User: The target is an N-acetyltransferase from Inhella.

Target sequence, with residues cited unprefixed: MNGSGGRHHGGVGDSAILGPAMNVQHDPQRQQFWLEPQPGLRGELDYALGPGLVNFHHTGVHPGLRGQGVAAELVEAGLAWAQAEHRRVQAGCSYVATYLERHPEWAHLRA

Starting antibody Fv, with heavy (H:) and light (L:) chains each numbered sequentially: VH: DVQLQESGPGLVKPSQSLSLTCTVTGYSITGKPLLNWIRQFPGNKLEWMGYIEFFGSTYYNPSLKSRISITRDTSKNQFFLQLNSVTTEDTATYYCAISYAEKRYWGQGTLVTVSA VL: DIVLTQSPTIMSVSPGEKVTLTCSASSSVSTYDLYWYQQKPGSSPKVWIYSTSKLASGVPARFSGSGSGTSYSLTISSMEAEDAASYFCLQTQQYPRTFGGGTKLELK

The two are predicted to dock like this:
Amino acid sequence: MNGSGGRHHGGVGDSAILGPAMNVQHDPQRQQFWLEPQPGLRGELDYALGPGLVNFHHTGVHPGLRGQGVAAELVEAGLAWAQAEHRRVQAGCSYVATYLERHPEWAHLRA
Amino acid sequence: DVQLQESGPGLVKPSQSLSLTCTVTGYSITGKPLLNWIRQFPGNKLEWMGYIEFFGSTYYNPSLKSRISITRDTSKNQFFLQLNSVTTEDTATYYCAISYAEKRYWGQGTLVTVSA
Amino acid sequence: DIVLTQSPTIMSVSPGEKVTLTCSASSSVSTYDLYWYQQKPGSSPKVWIYSTSKLASGVPARFSGSGSGTSYSLTISSMEAEDAASYFCLQTQQYPRTFGGGTKLELK
């Protein structure tokens, strides 16, 4: 879970490739970031909006995707979006809470 | 220096589509900014029209219903507005804007007049 | 939609006077989500104040912002000629993002 492709790259304009390319999708109507690297095998990050806030409250990764950095990719996408939106982040699930503790470059977003 | 420039026809007939291009220099739209369109009506009222974000998802002002489409071409560092079925009430100055956190970069605006 | 109301539409102020511009919201807005923009004729709007009270880069210290809930204000401690412009509030708490109708600030 930790460390597989989890390096944060926050630079504007030059995104270093830190692992396999993943096509994270954002569904604002479902309030969800998701990806499906293999057919039928899906990872999801659910959020809820509040005043000046986004609460990332659920991280789910199909067991067949474990060890591939899927959760880290989803959290990186959510945090980048929250930053672009000028929103503070609540860590409503333990994975996101742990992720923020281990990635101080994102600490400025924490509510 | 970051520069945004709107381009497209300044005159559109009612019931046609309005199409505008925002060309961005000095800032890569392949990062994770929000790519916005805003318009300003005669009388100075501002309306946020919507944005497209890095993952390709869009947020649109419900006042525009299904008439609006925002797209982008990252290889050209450009993003686009299409507004369908225009009326004279769509006459406005149209701005493109990039937002990232508290930072905002706006184009100079282009006047679009909808007239028979 | 959160409606932001700015009154008056036009305000004329003499040099050196204190200016207070108001923005009233139809429902509560987080202080984090309230912006002020300045727009001069012929130019695009510029962010002036963000998160209610934080000055954007290059904004003179005579400007300040305050407020909470449904009532927000922008204050100029001493009016200068270069401050003549239109000022708009913006909320980013909810979609759609909405602007106030603006106050045109004129120098007497």
């Amino acid at each position: 879970m930790n460390g597989s492709g989890g390096r944060h790259h926050g630079g504007v304009g030059d995104s270093a490739i830190l692992g396999p390319a993943m096509n994270v999708q954002h569904d604002p109507q479902r309030q969800q970031f998701w990806l499906e690297p293999q057919p039928g095998l899906r990872g999801e990050l659910d959020y809820a909006l509040g005043p000046g806030l986004v609460n990332f409250h659920h991280t789910g990764v199909h067991p067949g995707l474990r060890g591939q950095g899927v959760a880290a990719e989803l959290v990186e996408a959510g945090l980048a979006w929250a930053q672009a939106e000028h929103r503070r982040v609540q860590a409503g699930c333990s994975y996101v809470a742990t992720y923020l503790e281990r990635h101080p470059e994102w600490a400025h977003l924490r509510a | 220096d970051v520069q945004l420039q709107e381009s497209g026809p300044g005159l559109v007939k009612p019931s046609q589509s309005l199409s505008l291009t925002c060309t961005v220099t000095g800032y890569s739209i392949t990062g994770k900014p929000l790519l916005n369109w805003i318009r300003q009506f005669p009388g100075n009222k501002l309306e946020w029209m919507g944005y497209i974000e890095f993952f390709g998802s869009t947020y649109y002002n419900p006042s525009l219903k299904s008439r609006i489409s925002i797209t982008r071409d990252t290889s050209k560092n450009q993003f686009f507005l299409q507004l369908n079925s225009v009326t004279t009430e769509d006459t406005a100055t149209y701005y493109c804007a990039i937002s990232y956190a508290e930072k905002r970069y706006w184009g100079q605006g282009t006047l679009v007049t909808v007239s028979a | 939609d959160i409606v932001l109301t700015q009154s008056p539409t036009i305000m004329s102020v003499s040099p050196g006077e204190k200016v207070t511009l108001t923005c009233s919201a139809s429902s509560s807005v987080s202080t984090y989500d309230l912006y002020w923009y300045q727009q001069k004729p012929g130019s695009s709007p510029k962010v002036w104040i963000y998160s209610t009270s934080k000055l954007a880069s290059g904004v003179p210290a005579r400007f300040s912002g305050s407020g909470s809930g449904t009532s927000y204000s922008l204050t100029i401690s001493s009016m200068e000629a270069e401050d003549a412009a239109s000022y708009f509030c913006l909320q980013t708490q909810q979609y759609p993002r909405t602007f106030g109708g603006g106050t045109k600030l004129e120098l007497k």

Reply: The structures and binding effects here, however plausible, are computed predictions rather than measurements.

User: The first round is H:T30E+L:Y32I+L:D33A. H:T30 has no steady contact, L:Y32 hydrogen-bonds to H86 and lies against H86, R87 and R88, and L:D33 bonds to the G52 backbone. True or false: predicted binding changes very little.

Reply: False; predicted binding deteriorates sharply, and no reliable pose emerges. Neither light-chain replacement has a hydrogen-bonding side chain, which may explain it.

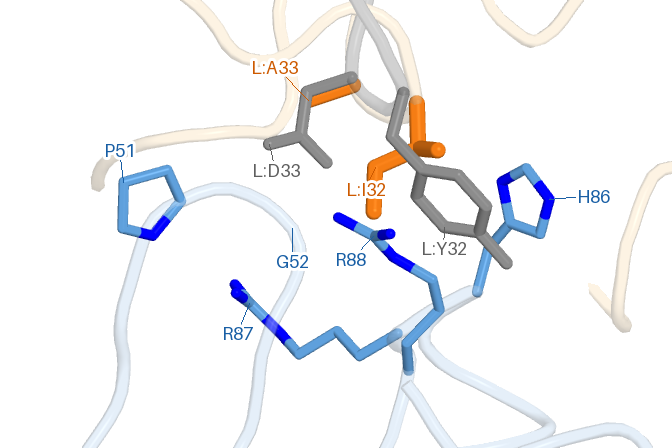
L:Y32I+L:D33A on the earlier pose near G52, H86, R87 and R88, with old side chains gray, new ones orange and target residues blue. In every panel, a dashed line is a polar contact in that particular model; the description keeps to bonds found in a majority of the models.

User: Is H:E53D+H:A101G+L:T92Y predicted to improve on the start? H:E53 bonds to and rests against H26, H:A101 pairs backbone to backbone with Q83 and A84, and L:T92 grazes R87.

Reply: Yes, a predicted improvement, and it becomes the current lead. H:D53 and H:G101 keep those hydrogen bonds. L:Y92 lies against H86 and bonds to it and to R87, while H:F54 gains contact with A80 and W81. The tyrosine's longer reach plausibly helps, though no swap is tested alone.

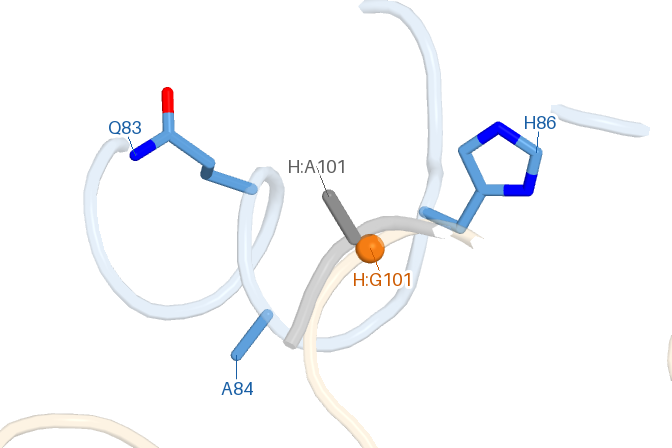
H:A101G beside Q83, A84 and H86.

User: Where does H:F55Y+H:S57D+L:Y92F stand against the current lead? H:F55 nestles among V24, H26, F33 and A77, H:S57 bonds to the H26 backbone and touches P28, and L:Y92 holds H86 and R87.

Reply: Far behind in the predictions, with no dependable pose. Likely costs include a hydroxyl entering a largely hydrophobic patch, a charge beside a backbone contact, and the loss of L:Y92's hydroxyl.

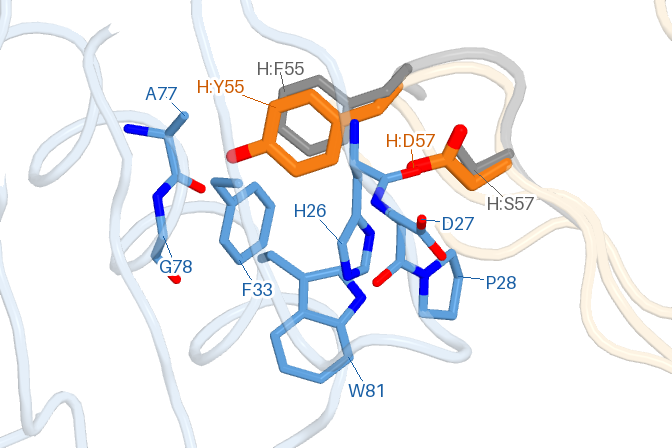
H:F55Y+H:S57D on the earlier pose near H26, P28, F33 and A77.

User: If built, would H:S99E+H:Y100Q+H:G101Q beat the current lead? H:S99 brushes A84, H:Y100 bonds to Q83 and covers Q83 and A84, and H:G101 pairs with their backbone.

Reply: Probably not; it is expected to fall short. H:E99 makes no steady contact and H:Q100 only skims the target. H:Q101 touches Q83 but keeps only the A84 backbone bond. Losing the ring may loosen this loop's hold on the helix end.

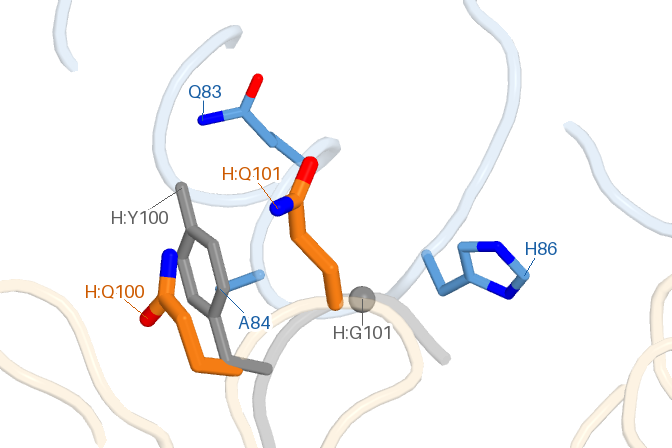
H:Y100Q+H:G101Q beside Q83, A84 and H86.

User: Does H:Y59H+H:Y100F weaken binding? H:Y59 has no steady contact in the current lead, and H:Y100 covers Q83 and A84, bonding to Q83.

Reply: No, it is predicted to strengthen it, and both swaps carry forward. H:H59 settles against P28, and H:F100 still covers Q83 and A84. The ring seems to matter more than the hydroxyl, though either swap could supply the gain.

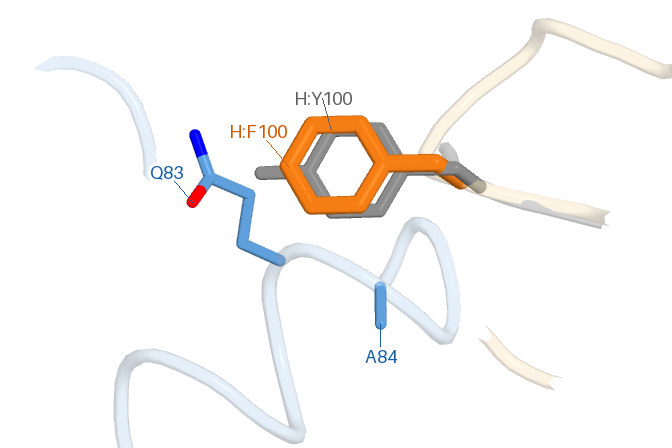
H:Y100F beside Q83 and A84.

User: Report the expected outcome of H:P33I. The proline makes no lasting target contact.

Reply: Binding is likely improved in the model, making this the current lead. H:I33 only grazes A84, too little to explain the gain. Removing proline's backbone constraint may let the loop sit better.

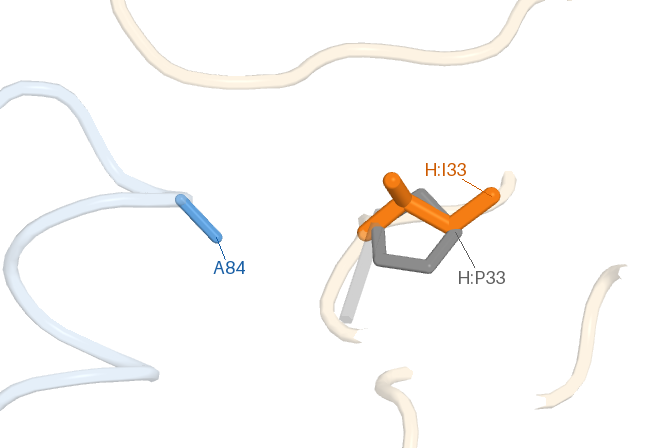
H:P33I beside A84.

User: H:G101 pairs with the Q83 and A84 backbone. True or false: H:G101Y changes predicted binding very little.

Reply: True, the prediction is about even, so glycine stays. H:Y101 keeps both backbone bonds and adds contact with Q83, H86 and H108. The backbone pairing appears to count for more than extra side-chain surface.

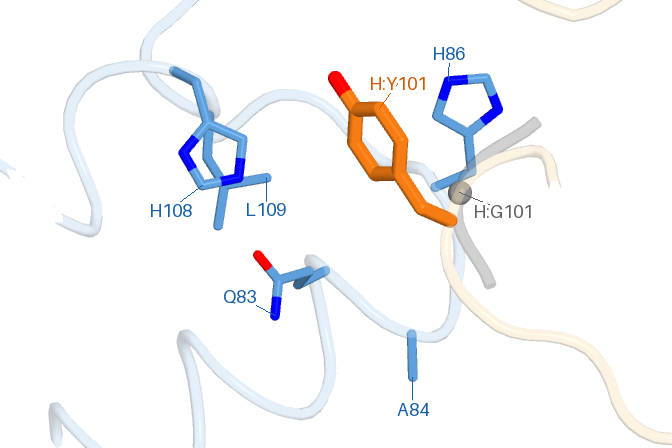
H:G101Y beside Q83, A84, H86 and H108.

User: Is H:G101R+L:Y50N+L:S51G predicted to be an improvement? H:G101 makes those backbone bonds, while L:Y50 and L:S51 lightly touch H86.

Reply: No, a predicted step backward. None of the new residues holds a steady contact, H:F100 leaves Q83 and A84, and L:Y32 loses its H86 bond. Since tyrosine fits at H:101, bulk alone seems an unlikely cause; the charge or the light-chain swaps may be responsible.

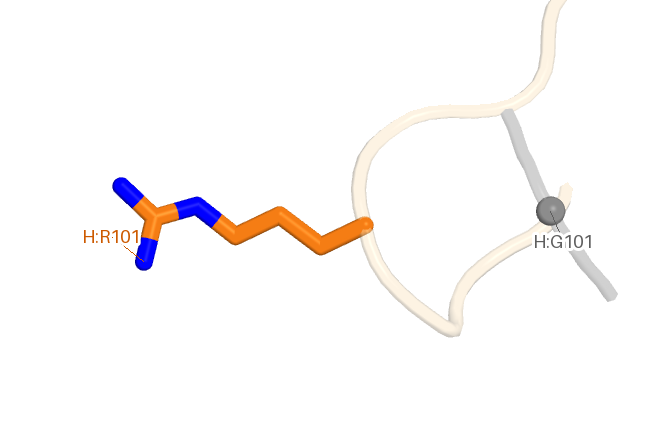
H:G101R, with the old binder laid onto the new pose and no target residue close enough to draw.

User: Where does H:S99D+L:S30K+L:Y32M stand? H:S99 brushes A84, L:S30 rests on P51, and L:Y32 contacts G52, H86 and R88, bonding to H86.

Reply: Well behind the current lead, as modelled. H:D99 and L:K30 keep similar contacts, and L:M32 lies along H86, R87 and R88 without the hydrogen bond. H:F100 loses its contacts and H:G101 its Q83 bond, suggesting trouble on both chains.

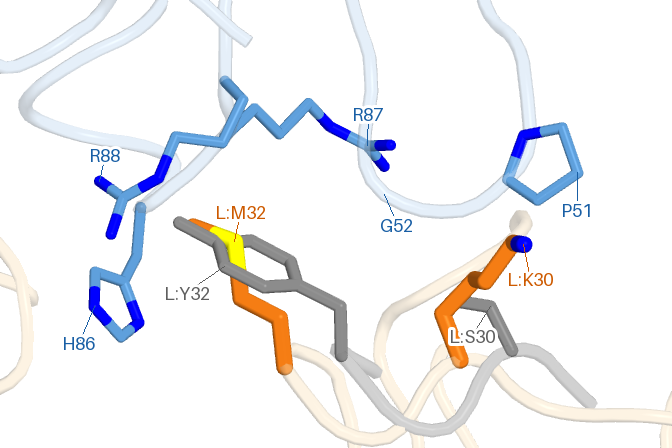
L:S30K+L:Y32M beside P51, G52, H86, R87 and R88.

User: Would H:F55W+H:F100I+L:Y95Q, if built, beat the current lead? H:F55 sits among V24, H26, F33, A77 and W81, H:F100 covers Q83 and A84, and L:Y95 bonds to E85.

Reply: Probably not; it is predicted to fall far short, without a trustworthy pose. Tryptophan may crowd the patch, isoleucine lacks a flat face, and glutamine may not reach E85.

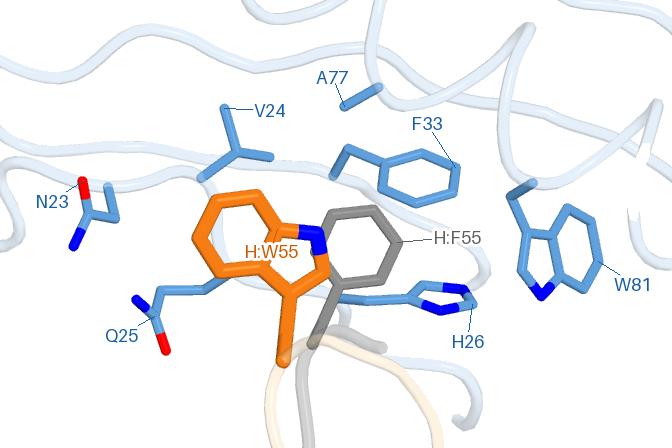
H:F55W on the earlier pose near V24, H26, F33, A77 and W81.

User: Does H:E102H+L:R97T weaken binding? H:E102 lies against H86, and L:R97 forms a salt bridge with E85 while sitting near the like-charged R87.

Reply: Yes, greatly, according to the prediction, and no pose is convincing. Losing the salt bridge plausibly outweighs any relief from repulsion, though H:E102H may contribute.

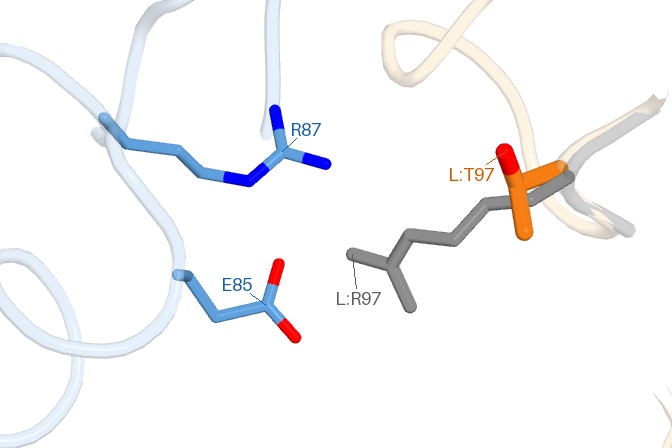
L:R97T on the earlier pose near E85 and R87.

User: Report the expected outcome of H:L34F+H:F100Y+L:Y92T. H:L34 contacts A84 and E85, H:F100 covers Q83 and A84, and L:Y92 now rests on E85 and H86.

Reply: Predicted binding is severely impaired, with the pose unresolved. Two swaps restore starting residues, undoing parts of earlier gains. The new phenylalanine may also be too bulky against the helix.

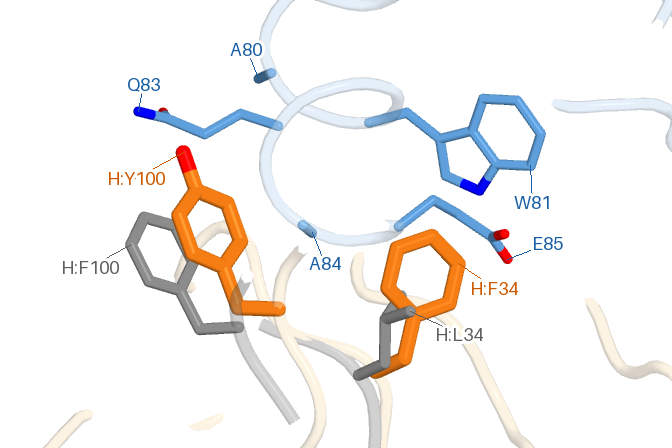
H:L34F+H:F100Y on the earlier pose near Q83, A84 and E85.

User: L:D33 bonds to the G52 backbone, L:Y35 bonds to and rests against H86, and L:S51 grazes H86. True or false: L:D33G+L:Y35F+L:S51Y changes predicted binding very little.

Reply: False; modelled binding drops steeply. L:G33 loses contact and L:F35 touches H86 without bonding. L:Y51 gains a bond to H86, but apparently cannot compensate, and H:F100's contacts and H:G101's Q83 bond also disappear.

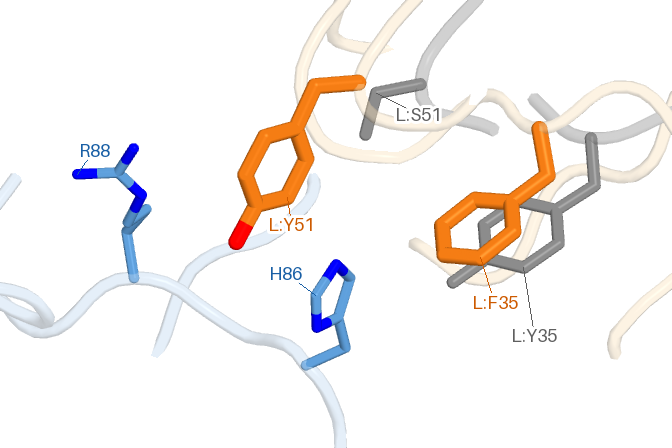
L:Y35F+L:S51Y beside H86 and R88.

User: Is H:F55L+H:F100Y+L:S30W predicted to be an improvement? H:F55 fills the patch around F33, H:F100 covers Q83 and A84, and L:S30 touches P51.

Reply: No, a large predicted step backward. H:L55 loses H26 and W81, H:Y100 only skims the helix, and H:G101 loses its Q83 bond. L:W30 spreads over L49, G50 and P51, and L:D33 gains a salt bridge with R87. These peripheral gains seem unable to offset poorer heavy-chain packing.

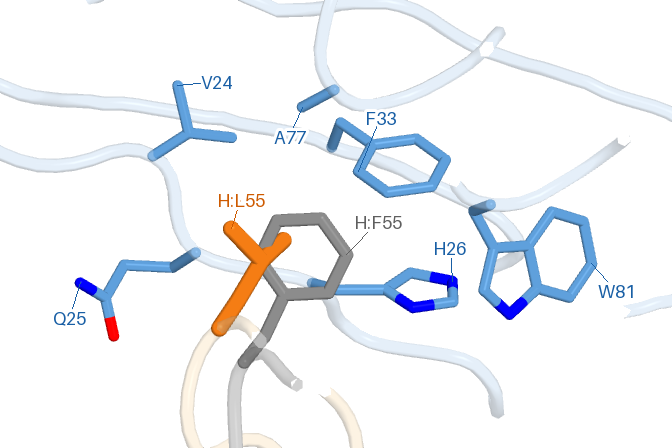
H:F55L beside V24, H26, F33, A77 and W81.

User: Where does H:S99D alone stand? The serine just brushes A84.

Reply: Behind the current lead in the predictions. H:D99 still brushes A84 and L:Y92 gains contact with R87, but H:F100 loses Q83 and A84, and H:G101 its Q83 bond. An acid here probably displaces the loop, which may also contribute to the earlier setbacks involving H:S99E and H:S99D.

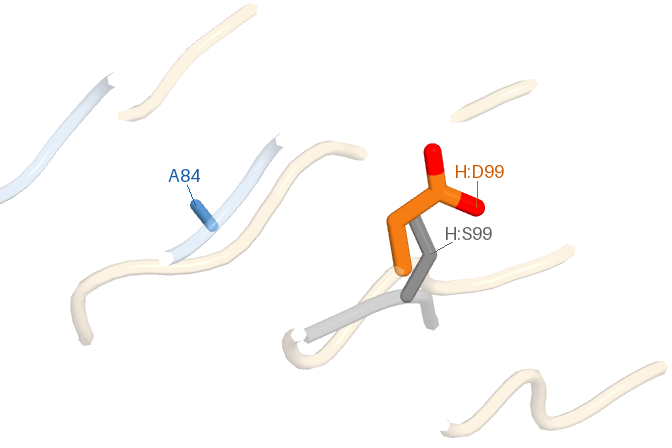
H:S99D beside A84.

User: Which design is best overall, and what does this target want?

Reply: The best carries H:P33I+H:E53D+H:Y59H+H:Y100F+H:A101G+L:T92Y. It is predicted to bind far better than the start, with a confidently modelled interface.

Its sequence: VH: DVQLQESGPGLVKPSQSLSLTCTVTGYSITGKILLNWIRQFPGNKLEWMGYIDFFGSTHYNPSLKSRISITRDTSKNQFFLQLNSVTTEDTATYYCAISFGEKRYWGQGTLVTVSA VL: DIVLTQSPTIMSVSPGEKVTLTCSASSSVSTYDLYWYQQKPGSSPKVWIYSTSKLASGVPARFSGSGSGTSYSLTISSMEAEDAASYFCLQYQQYPRTFGGGTKLELK

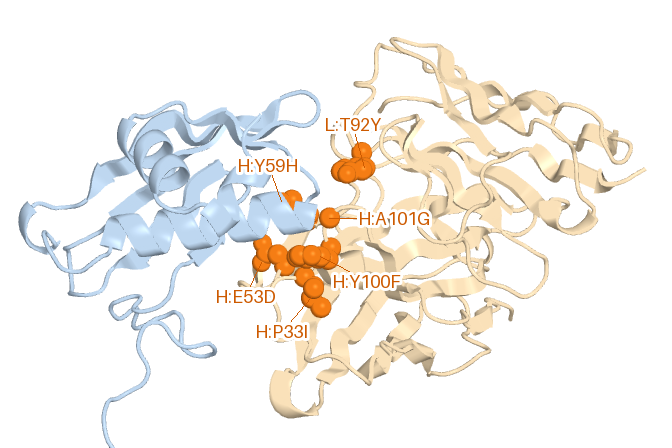
The final complex, with the target pale blue, the binder pale orange and side chains that differ from the start as orange spheres.

The predictions favor a close hold on the helix end and loop from Q83 to H86. That means a ring at H:100, backbone pairing from H:101, and leucine at H:34. E85 suits the positive charge of L:R97 and the hydroxyls of H:Y51 and L:Y95, while H86 suits tyrosines at L:32, L:35 and L:92.

Nearby, they favor phenylalanines at H:54 and H:55 against the hydrophobic surface around F33 and W81. Short polar side chains at H:53 and H:57 bond to H26, and L:D33 bonds to the G52 backbone. At H:33, isoleucine is preferred to proline.

They argue against an acid at H:99, resizing H:F55, and removing the polar partners of E85, H86 or G52. Only the first warning is supported by a single swap; the others are inferred from combinations.